Tuning a minibinder against flagellar FliJ

The starting design is a 63-residue minibinder that lays two helices against its target, the flagellar protein FliJ from Tatumella.

Target: MSQTDPLKTLERLRRQQLQQCQQRVNEQQKVIRGMQSRIHTLQEFLHAPVSPLTHGLALHNQENYARELRQLLRWQQQQQLTAEQELVRRQSALLESHLQYKRLESYGHEVARTGLQQQHRQEQKSTDALAALRFARKS

Starting design: MSEEKKDESESERDELLYEAFKDLIKIMRSSSSPDDFDEALALIYFIIKIAESEARRRRRKRR

Computed backbone of the complex, before any changes:
């Protein structure tokens, strides 16, 4: 029984593929939110009025510390840009997987509907044959 | 002699603080862990506060 339904097997595999694509998108969104949090923290550290880096000439190496932190911020912003490009790729794969699943679902509905129509035609043919037999006996 | 040694000690401390800061920057660049990133940034804050405190102390001495 279970091995003779290849359409059901293909539906399960396509559903698993769709779930995997969705998981990959969700994972990448978490990565990007983490990068956004890091960028926000660095921006606050560099630019908040209470930051030791904004209070003037208290530090011997203040410009060196600030320069390195600004370089880290720019580097992190570039990493976010790259991660956003990967998100677009994963979203495109999710869309394609969704369309493949919808096409399979539509085909499954057509197979079921056609089978039901064929069963209905066979039942109608049997009813018509019985009615013909009843007319023939009256004659 | 003692003045020269004091100036060399201050320069060595400044260099040690900046090198520790740069090591923490490397950790922040290479870390995939949110905890490691946050810990490194917290340590950077302490390093900068120590450097600030030293700079203020040195200005008072020069007056």
């Amino acid at each position: 029984m279970s091995q003779t339904d290849p359409l059901k097997t293909l539906e399960r595999l396509r559903r698993q593929q769709l779930q995997q694509c969705q998981q990959r998108v969700n994972e990448q969104q978490k990565v990007i939110r983490g990068m956004q949090s890091r960028i926000h923290t660095l921006q606050e550290f560099l630019h908040a009025p209470v930051s030791p880096l904004t209070h003037g000439l208290a530090l011997h190496n203040q410009e060196n510390y600030a320069r390195e932190l600004r370089q880290l911020l720019r580097w992190q912003q570039q990493q976010q840009l790259t991660a956003e490009q990967e998100l677009v790729r994963r979203q495109s794969a999710l869309l394609e997987s969704h369309l493949q699943y919808k096409r399979l679902e539509s085909y499954g509905h057509e197979v079921a509907r056609t089978g039901l129509q064929q069963q209905h035609r066979q039942e109608q043919k049997s009813t018509d044959a019985l009615a013909a037999l009843r007319f023939a006996r009256k004659s | 002699m003692s003045e020269e040694k004091k100036d060399e000690s201050e320069s060595e401390r400044d260099e040690l603080l900046y090198e520790a800061f740069k090591d923490l920057i490397k950790i922040m660049r290479s870390s995939s862990s949110p905890d490691d990133f946050d810990e490194a940034l917290a340590l950077i804050y302490f390093i900068i506060k120590i450097a600030e405190s030293e700079a203020r102390r040195r200005r008072r001495k020069r007056r």

Every structure and binding outcome here is predicted, not measured.

On the binder's first helix, Asp14, Tyr18, Phe21, Met28 and Arg29 follow the target from His60 to Trp75. On the second, Phe37, Leu41, Ile44 and Tyr45 cover the target helix bearing Arg38 and Phe45, while Ile48, Lys49 and Glu52 meet the target loop containing Pro52 and Leu59. Both helices touch target Tyr65. Each step changes the best design so far, the incumbent, and is judged against it.

Q: Binder Ile44 rests against target Phe45. What does I44F do to binding?

A: It greatly impairs predicted binding. The new ring reaches target Tyr65 and Leu69 as well as Phe45, but binder Ile48 loses target Tyr65 and binder Lys49 loses target Pro52. The extra bulk probably disturbs the neighbouring fit.

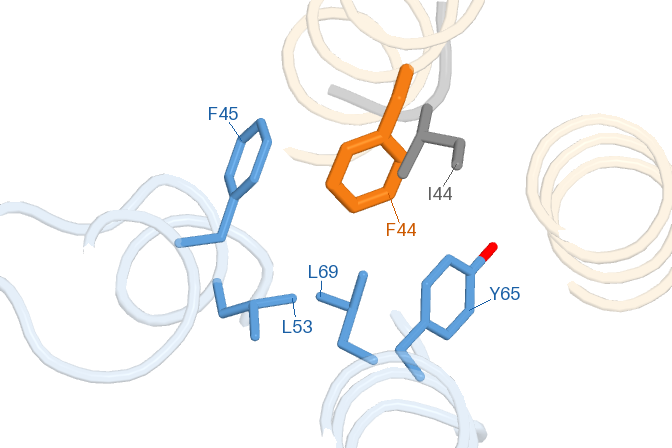
I44F beside target Phe45, Tyr65 and Leu69, with the old side chain gray, the new one orange and target residues blue. The close-ups each come from a single predicted structure, whose polar contacts are dashed; a bond that most other predictions lack is treated as absent in the text.

Q: Binder Ile47 touches target Tyr65. Is I47F worth synthesizing for tighter binding?

A: No, it is predicted to bind worse. Phe47 finds no lasting contact, and binder Ile48 loses target Phe45 and Tyr65. The ring seems a poorer fit, and a new salt bridge from binder Asp38 to target Arg38 does not compensate.

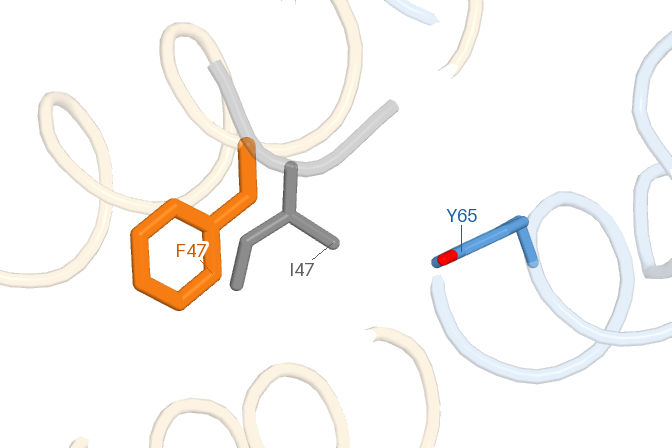
I47F beside target Tyr65.

Q: Leu17, on the binder's first helix, grazes target Tyr65. Does L17F weaken binding?

A: No, predicted binding looks unaffected, and the incumbent stays. Phenylalanine also just brushes Tyr65, suggesting that this position is too peripheral for added bulk to help.

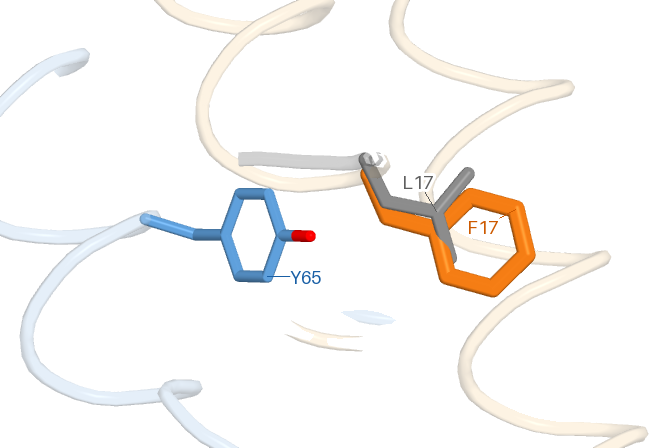
L17F beside target Tyr65.

Q: Binder Phe21 nestles among target Tyr65, Glu68 and Leu69. How does F21M affect binding?

A: It sharply impairs predicted binding, leaving no reliable bound arrangement. Methionine is hydrophobic too, but its flexible chain probably cannot replace the broad, rigid ring.

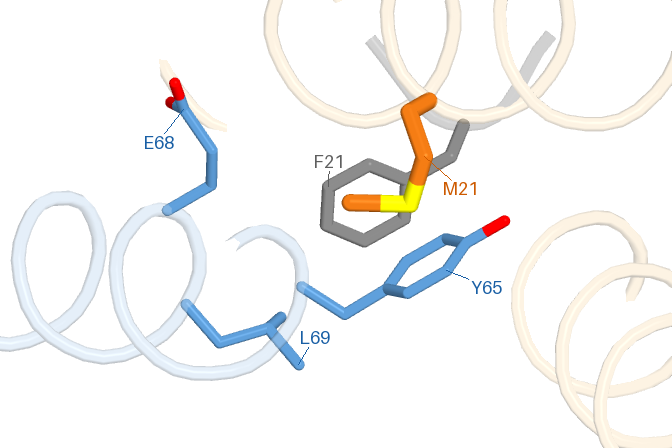
F21M laid onto the earlier design's pose, with target Tyr65, Glu68 and Leu69.

Q: Binder Asp14 touches target His60, while binder Glu15 has no regular partner. Is D14S+E15N worth making?

A: Probably not; predicted binding looks unchanged, so the pair is dropped. Ser14 skims target His60 and Asn61, and Asn15 stays unengaged. Neither negative charge appears essential in this design.

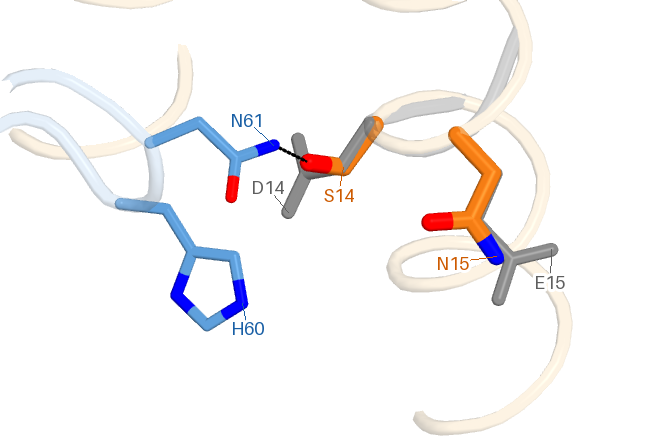
D14S+E15N near target His60 and Asn61.

Q: Binder Ile44 and Glu52 meet target Phe45 and Leu59, respectively. Does I44R+E52D weaken binding?

A: Yes, severely in the prediction, which cannot place the binder with confidence. Burying arginine's charge among hydrophobic residues is a plausible cause, though the shorter acid at 52 may contribute.

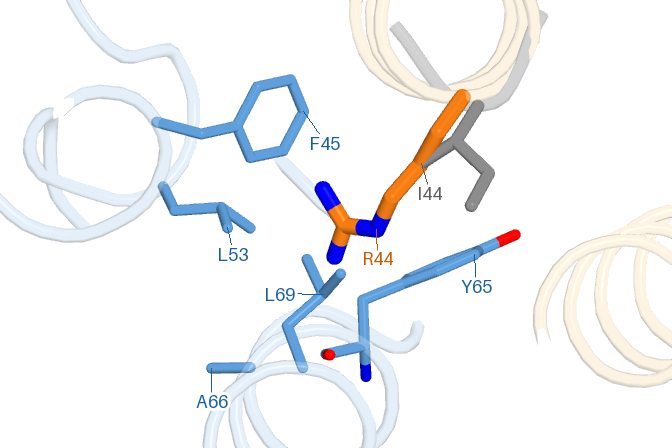
I44R laid onto the earlier design's pose, with target Phe45, Leu53, Tyr65 and Leu69.

Q: Binder Phe37 lies against target Arg38 and Leu42. What does F37Y do to binding?

A: It greatly impairs predicted binding, and no dependable complex emerges. Tyrosine adds only a hydroxyl, so the site may lack either room or a hydrogen-bond partner for it.

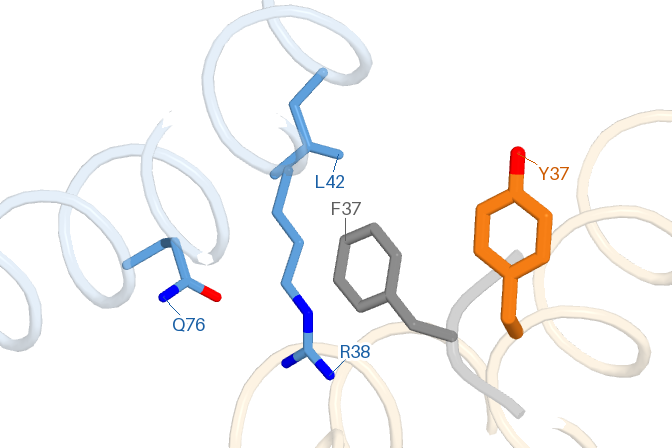
F37Y laid onto the earlier design's pose, with target Arg38, Leu42 and Gln76.

Q: Binder Arg29 leans on target Trp75, and binder Leu41 on target Thr41 and Phe45. Is R29K+L41H worth synthesizing?

A: No, it is expected to bind far worse, and its placement is uncertain. Polar histidine may suit leucine's hydrophobic seat poorly, but the two changes cannot be judged separately.

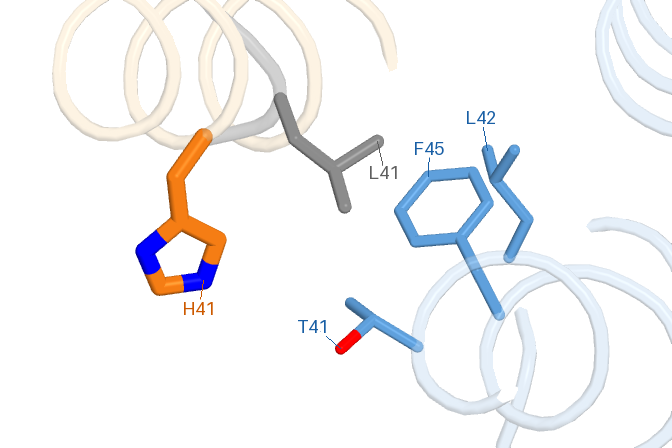
L41H laid onto the earlier design's pose, with target Thr41, Leu42 and Phe45.

Q: Binder Tyr18 covers target Asn64 and Tyr65, and binder Ile44 touches target Phe45. Does Y18E+I44M weaken binding?

A: Yes, predicted binding falls steeply, with no trustworthy pose to inspect. Trading an aromatic ring for a charge and a branched chain for a flexible one could loosen both helices' grip.

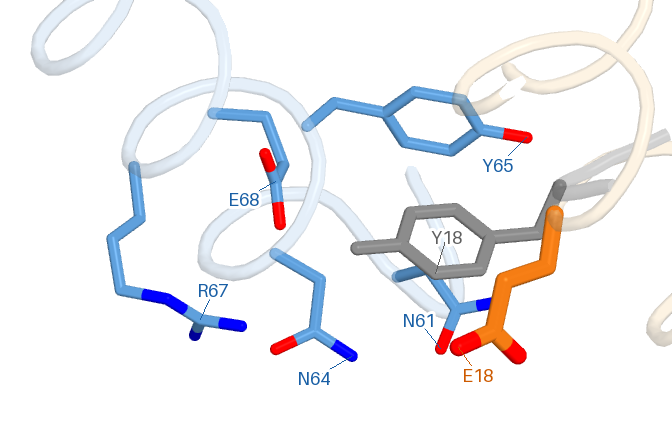
Y18E laid onto the earlier design's pose, with target Asn64, Tyr65 and Glu68.

Q: What does Y18A do alone, removing the binder ring that covers target Asn64 and Tyr65?

A: It severely impairs predicted binding, and the binder has no well-defined position. Alanine is presumably too small to supply the ring's contact surface.

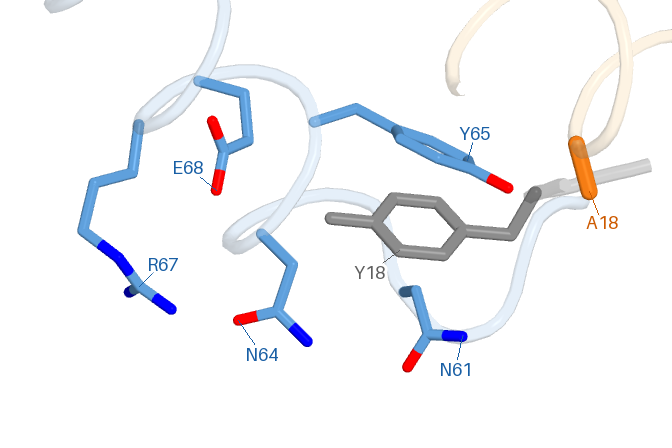
Y18A near target Asn61, Asn64, Tyr65 and Glu68.

Q: On the binder's first helix, Lys22 has no lasting contact and Arg29 touches target Trp75. Is K22S+R29M worth making for tighter binding?

A: Yes, likely worth it: predicted binding improves, and this becomes the incumbent. Ser22 hydrogen-bonds to target Glu68, while Met29 spreads over target Gln71, Leu72 and Trp75. Binder Glu15 gains hydrogen bonds to target His60 and Asn61, although the second helix gives up some packing. A short hydroxyl beside the acid and a nonpolar chain on the hydrophobic patch both seem apt, but neither can take sole credit.

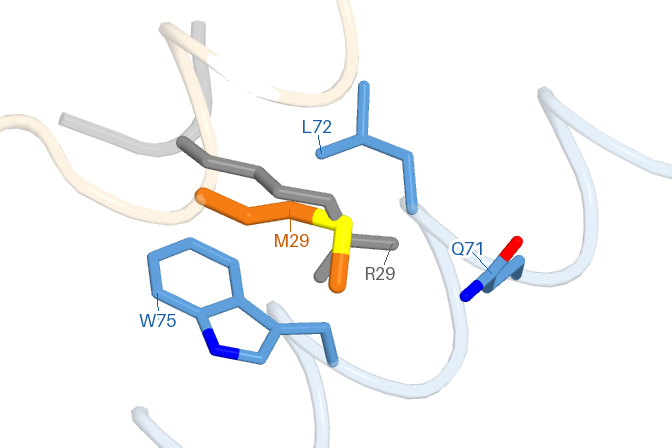
R29M beside target Gln71, Leu72 and Trp75.

Q: Binder Phe21 still sits among target Tyr65, Glu68 and Leu69. Does F21N weaken binding?

A: Yes, the predicted loss is large, and no convincing complex forms. Like methionine, small polar asparagine probably fails to fill the space the ring occupies.

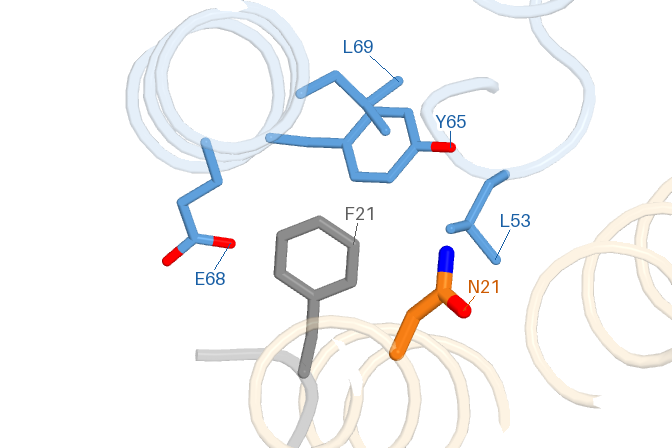
F21N near target Leu53, Tyr65, Glu68 and Leu69.

Q: Binder Asp14 touches target His60, and binder Tyr18 now contacts target Asn61, Asn64 and Tyr65 and hydrogen-bonds to Glu68. How does D14S+Y18A affect binding?

A: It greatly impairs predicted binding, leaving the pose unresolved. Losing the tyrosine is the likelier cause, since Y18A alone is very damaging in the starting design.

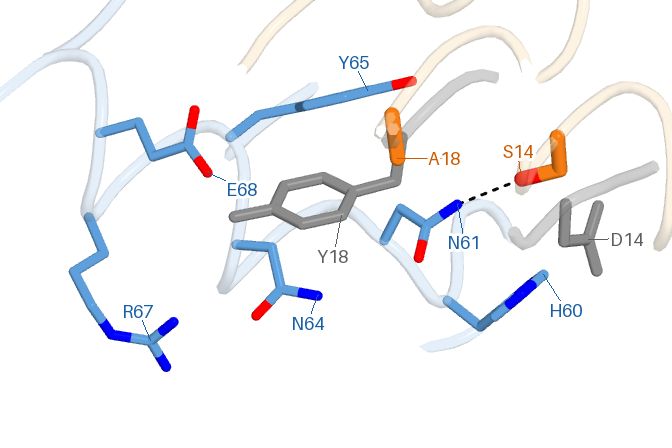
D14S+Y18A near target His60, Asn61, Asn64, Tyr65 and Glu68.

Q: Binder Ile48 fits against target Pro52, Leu53 and Tyr65. Is I48L worth synthesizing?

A: Yes, it is predicted to bind better, and it joins K22S+R29M in the incumbent. Leu48 keeps the same partners, while binder Leu41 gains target Arg38 and binder Ala51 eases away from target Tyr65. Leucine's different branching may suit this hydrophobic corner, but the contacts do not clearly explain the gain.

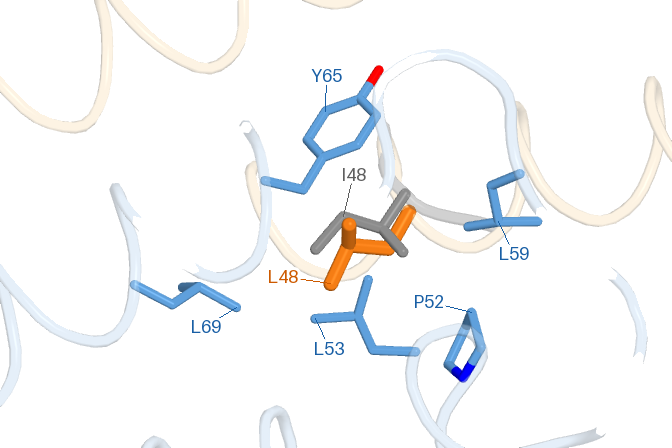
I48L among target Pro52, Leu53 and Tyr65.

Q: Binder Asp14 rests on target His60, and binder Ala51 brushes target Leu59 and Tyr65. Does D14S+A51S weaken binding?

A: No, predicted binding looks unaffected, and the incumbent stands. Ser14 keeps the His60 contact, and Ser51 only skims target Leu59, His60 and Tyr65. These edge positions seem to accept small polar residues.

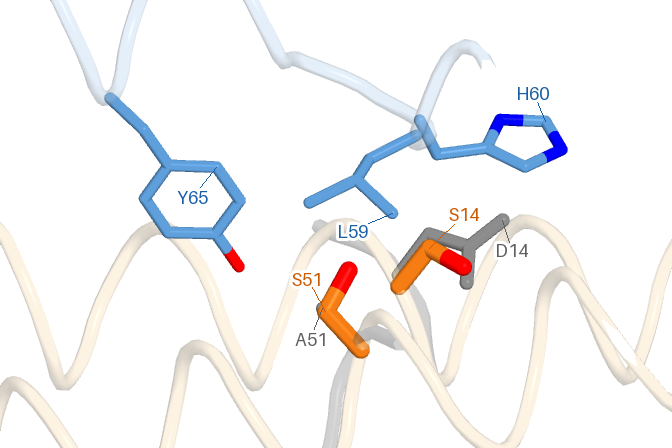
D14S+A51S near target Leu59, His60 and Tyr65.

Q: Phe46, on the binder's second helix, makes no sustained target contact. What does F46A do to binding?

A: It leaves predicted binding about the same and is not kept. Alanine is equally unengaged, so this ring apparently adds little to the interface.

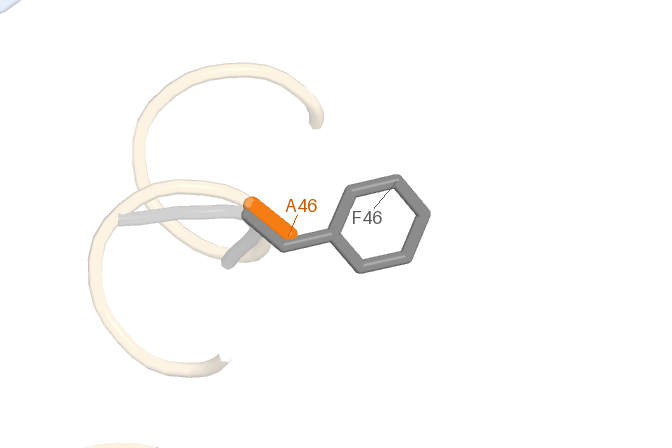
F46A, with no target residue close enough to be drawn.

Q: Binder Ile44 meets target Phe45, while binder Glu52 now touches target Pro52 and hydrogen-bonds to His55. Is I44Q+E52D worth making?

A: No, it is predicted to bind far worse. Gln44 keeps target Phe45 and hydrogen-bonds to Tyr65, and Asp52 still bonds to target His55. Yet the binder shifts: its Tyr18 and Phe21 lose their packing against target Glu68, and its Asp14 leaves target His60. The new bond probably cannot repay that disruption, which either change might cause.

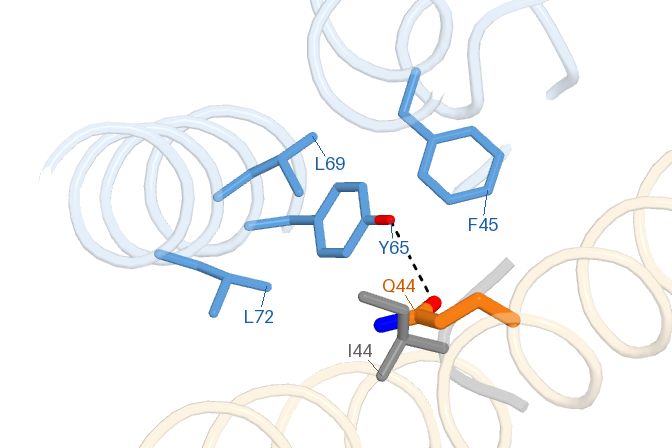
I44Q among target Phe45, Tyr65, Leu69 and Leu72.

Q: Binder Phe21 contacts target Tyr65, Glu68 and Leu69, and binder Ile44 contacts target Phe45. Does F21H+I44L weaken binding?

A: Yes, by a wide predicted margin. His21 keeps target Tyr65 and hydrogen-bonds to Glu68 but loses Leu69, and Leu44 only grazes target Phe45 and Leu69. Binder Glu15 also loses its hydrogen bonds to the target. Together the changes appear to loosen the hydrophobic centre.

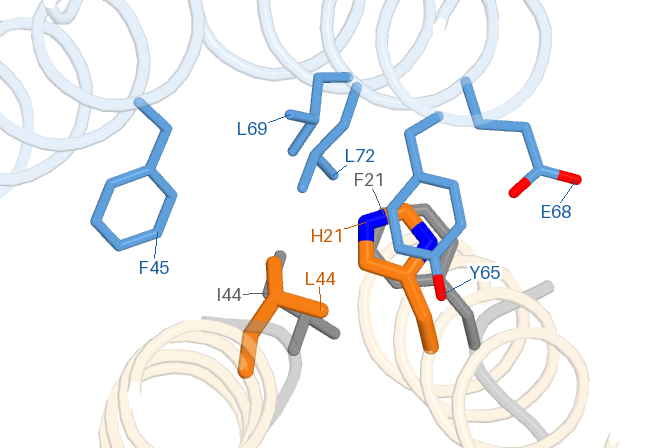
F21H+I44L among target Phe45, Tyr65, Glu68 and Leu69.

Q: Binder Ile44 still rests on target Phe45. What does I44F do in the present incumbent?

A: It again greatly impairs predicted binding, this time without a credible bound pose. The intervening changes apparently make no room for the ring.

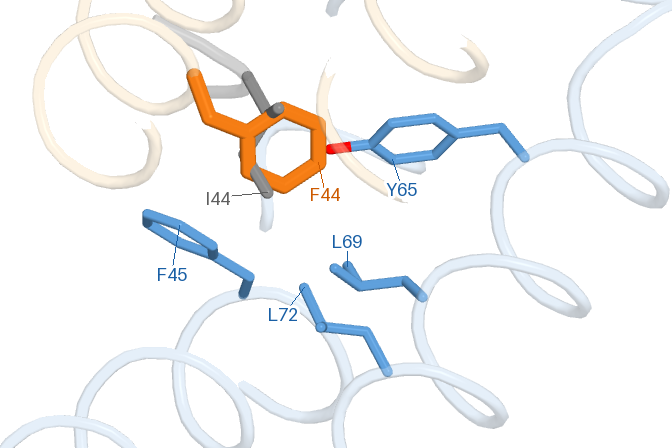
I44F among target Phe45, Tyr65, Leu69 and Leu72.

The best design overall carries K22S+R29M+I48L. It is predicted to bind far better than the start, with a confidently modelled interface.

Final design: MSEEKKDESESERDELLYEAFSDLIKIMMSSSSPDDFDEALALIYFILKIAESEARRRRRKRR

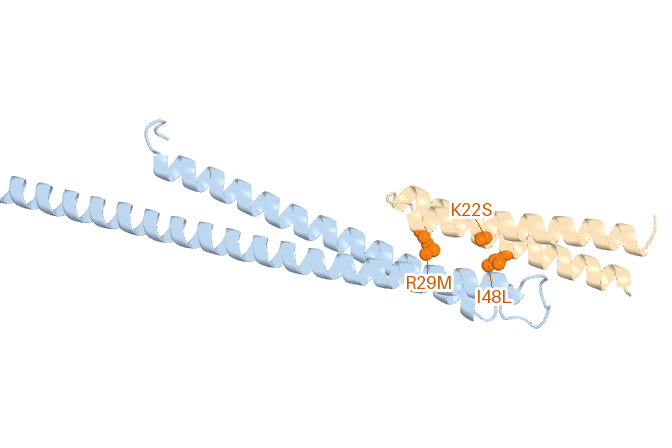
The final complex, with the target pale blue, the binder pale orange and the side chains changed by K22S+R29M+I48L as orange spheres.

The predictions favor a binder that closely fits the hydrophobic surface around target Phe45, Tyr65, Leu69 and Leu72. On the binder's first helix, that means tyrosine at 18 and phenylalanine at 21, with Ile25 and Met28 covering target Leu72. Serine at 22 and methionine at 29 are favored as a pair, offering a hydrogen bond to target Glu68 and a nonpolar chain beside target Trp75.

On the second helix, the predictions favor phenylalanine at 37, isoleucine at 44 and 47, and leucine at 48 against the target's Pro52 loop. Binder Leu41 also sits centrally, though it is never changed alone. Around this core, binder Glu15, Asp38 and Glu52 make polar links to target His60 and Asn61, Arg38, and His55, respectively. Binder positions 14, 17, 46 and 51 tolerate the changes tried, without gain.

The predictions argue against removing the rings at binder positions 18 and 21, adding a hydroxyl at 37, or putting a ring at 44 or 47. Polar or charged residues at 41 and 44 also look risky, though that evidence comes only from paired changes. In the modelled core, a matching hydrophobic shape appears to matter more than extra bulk or an extra hydrogen bond.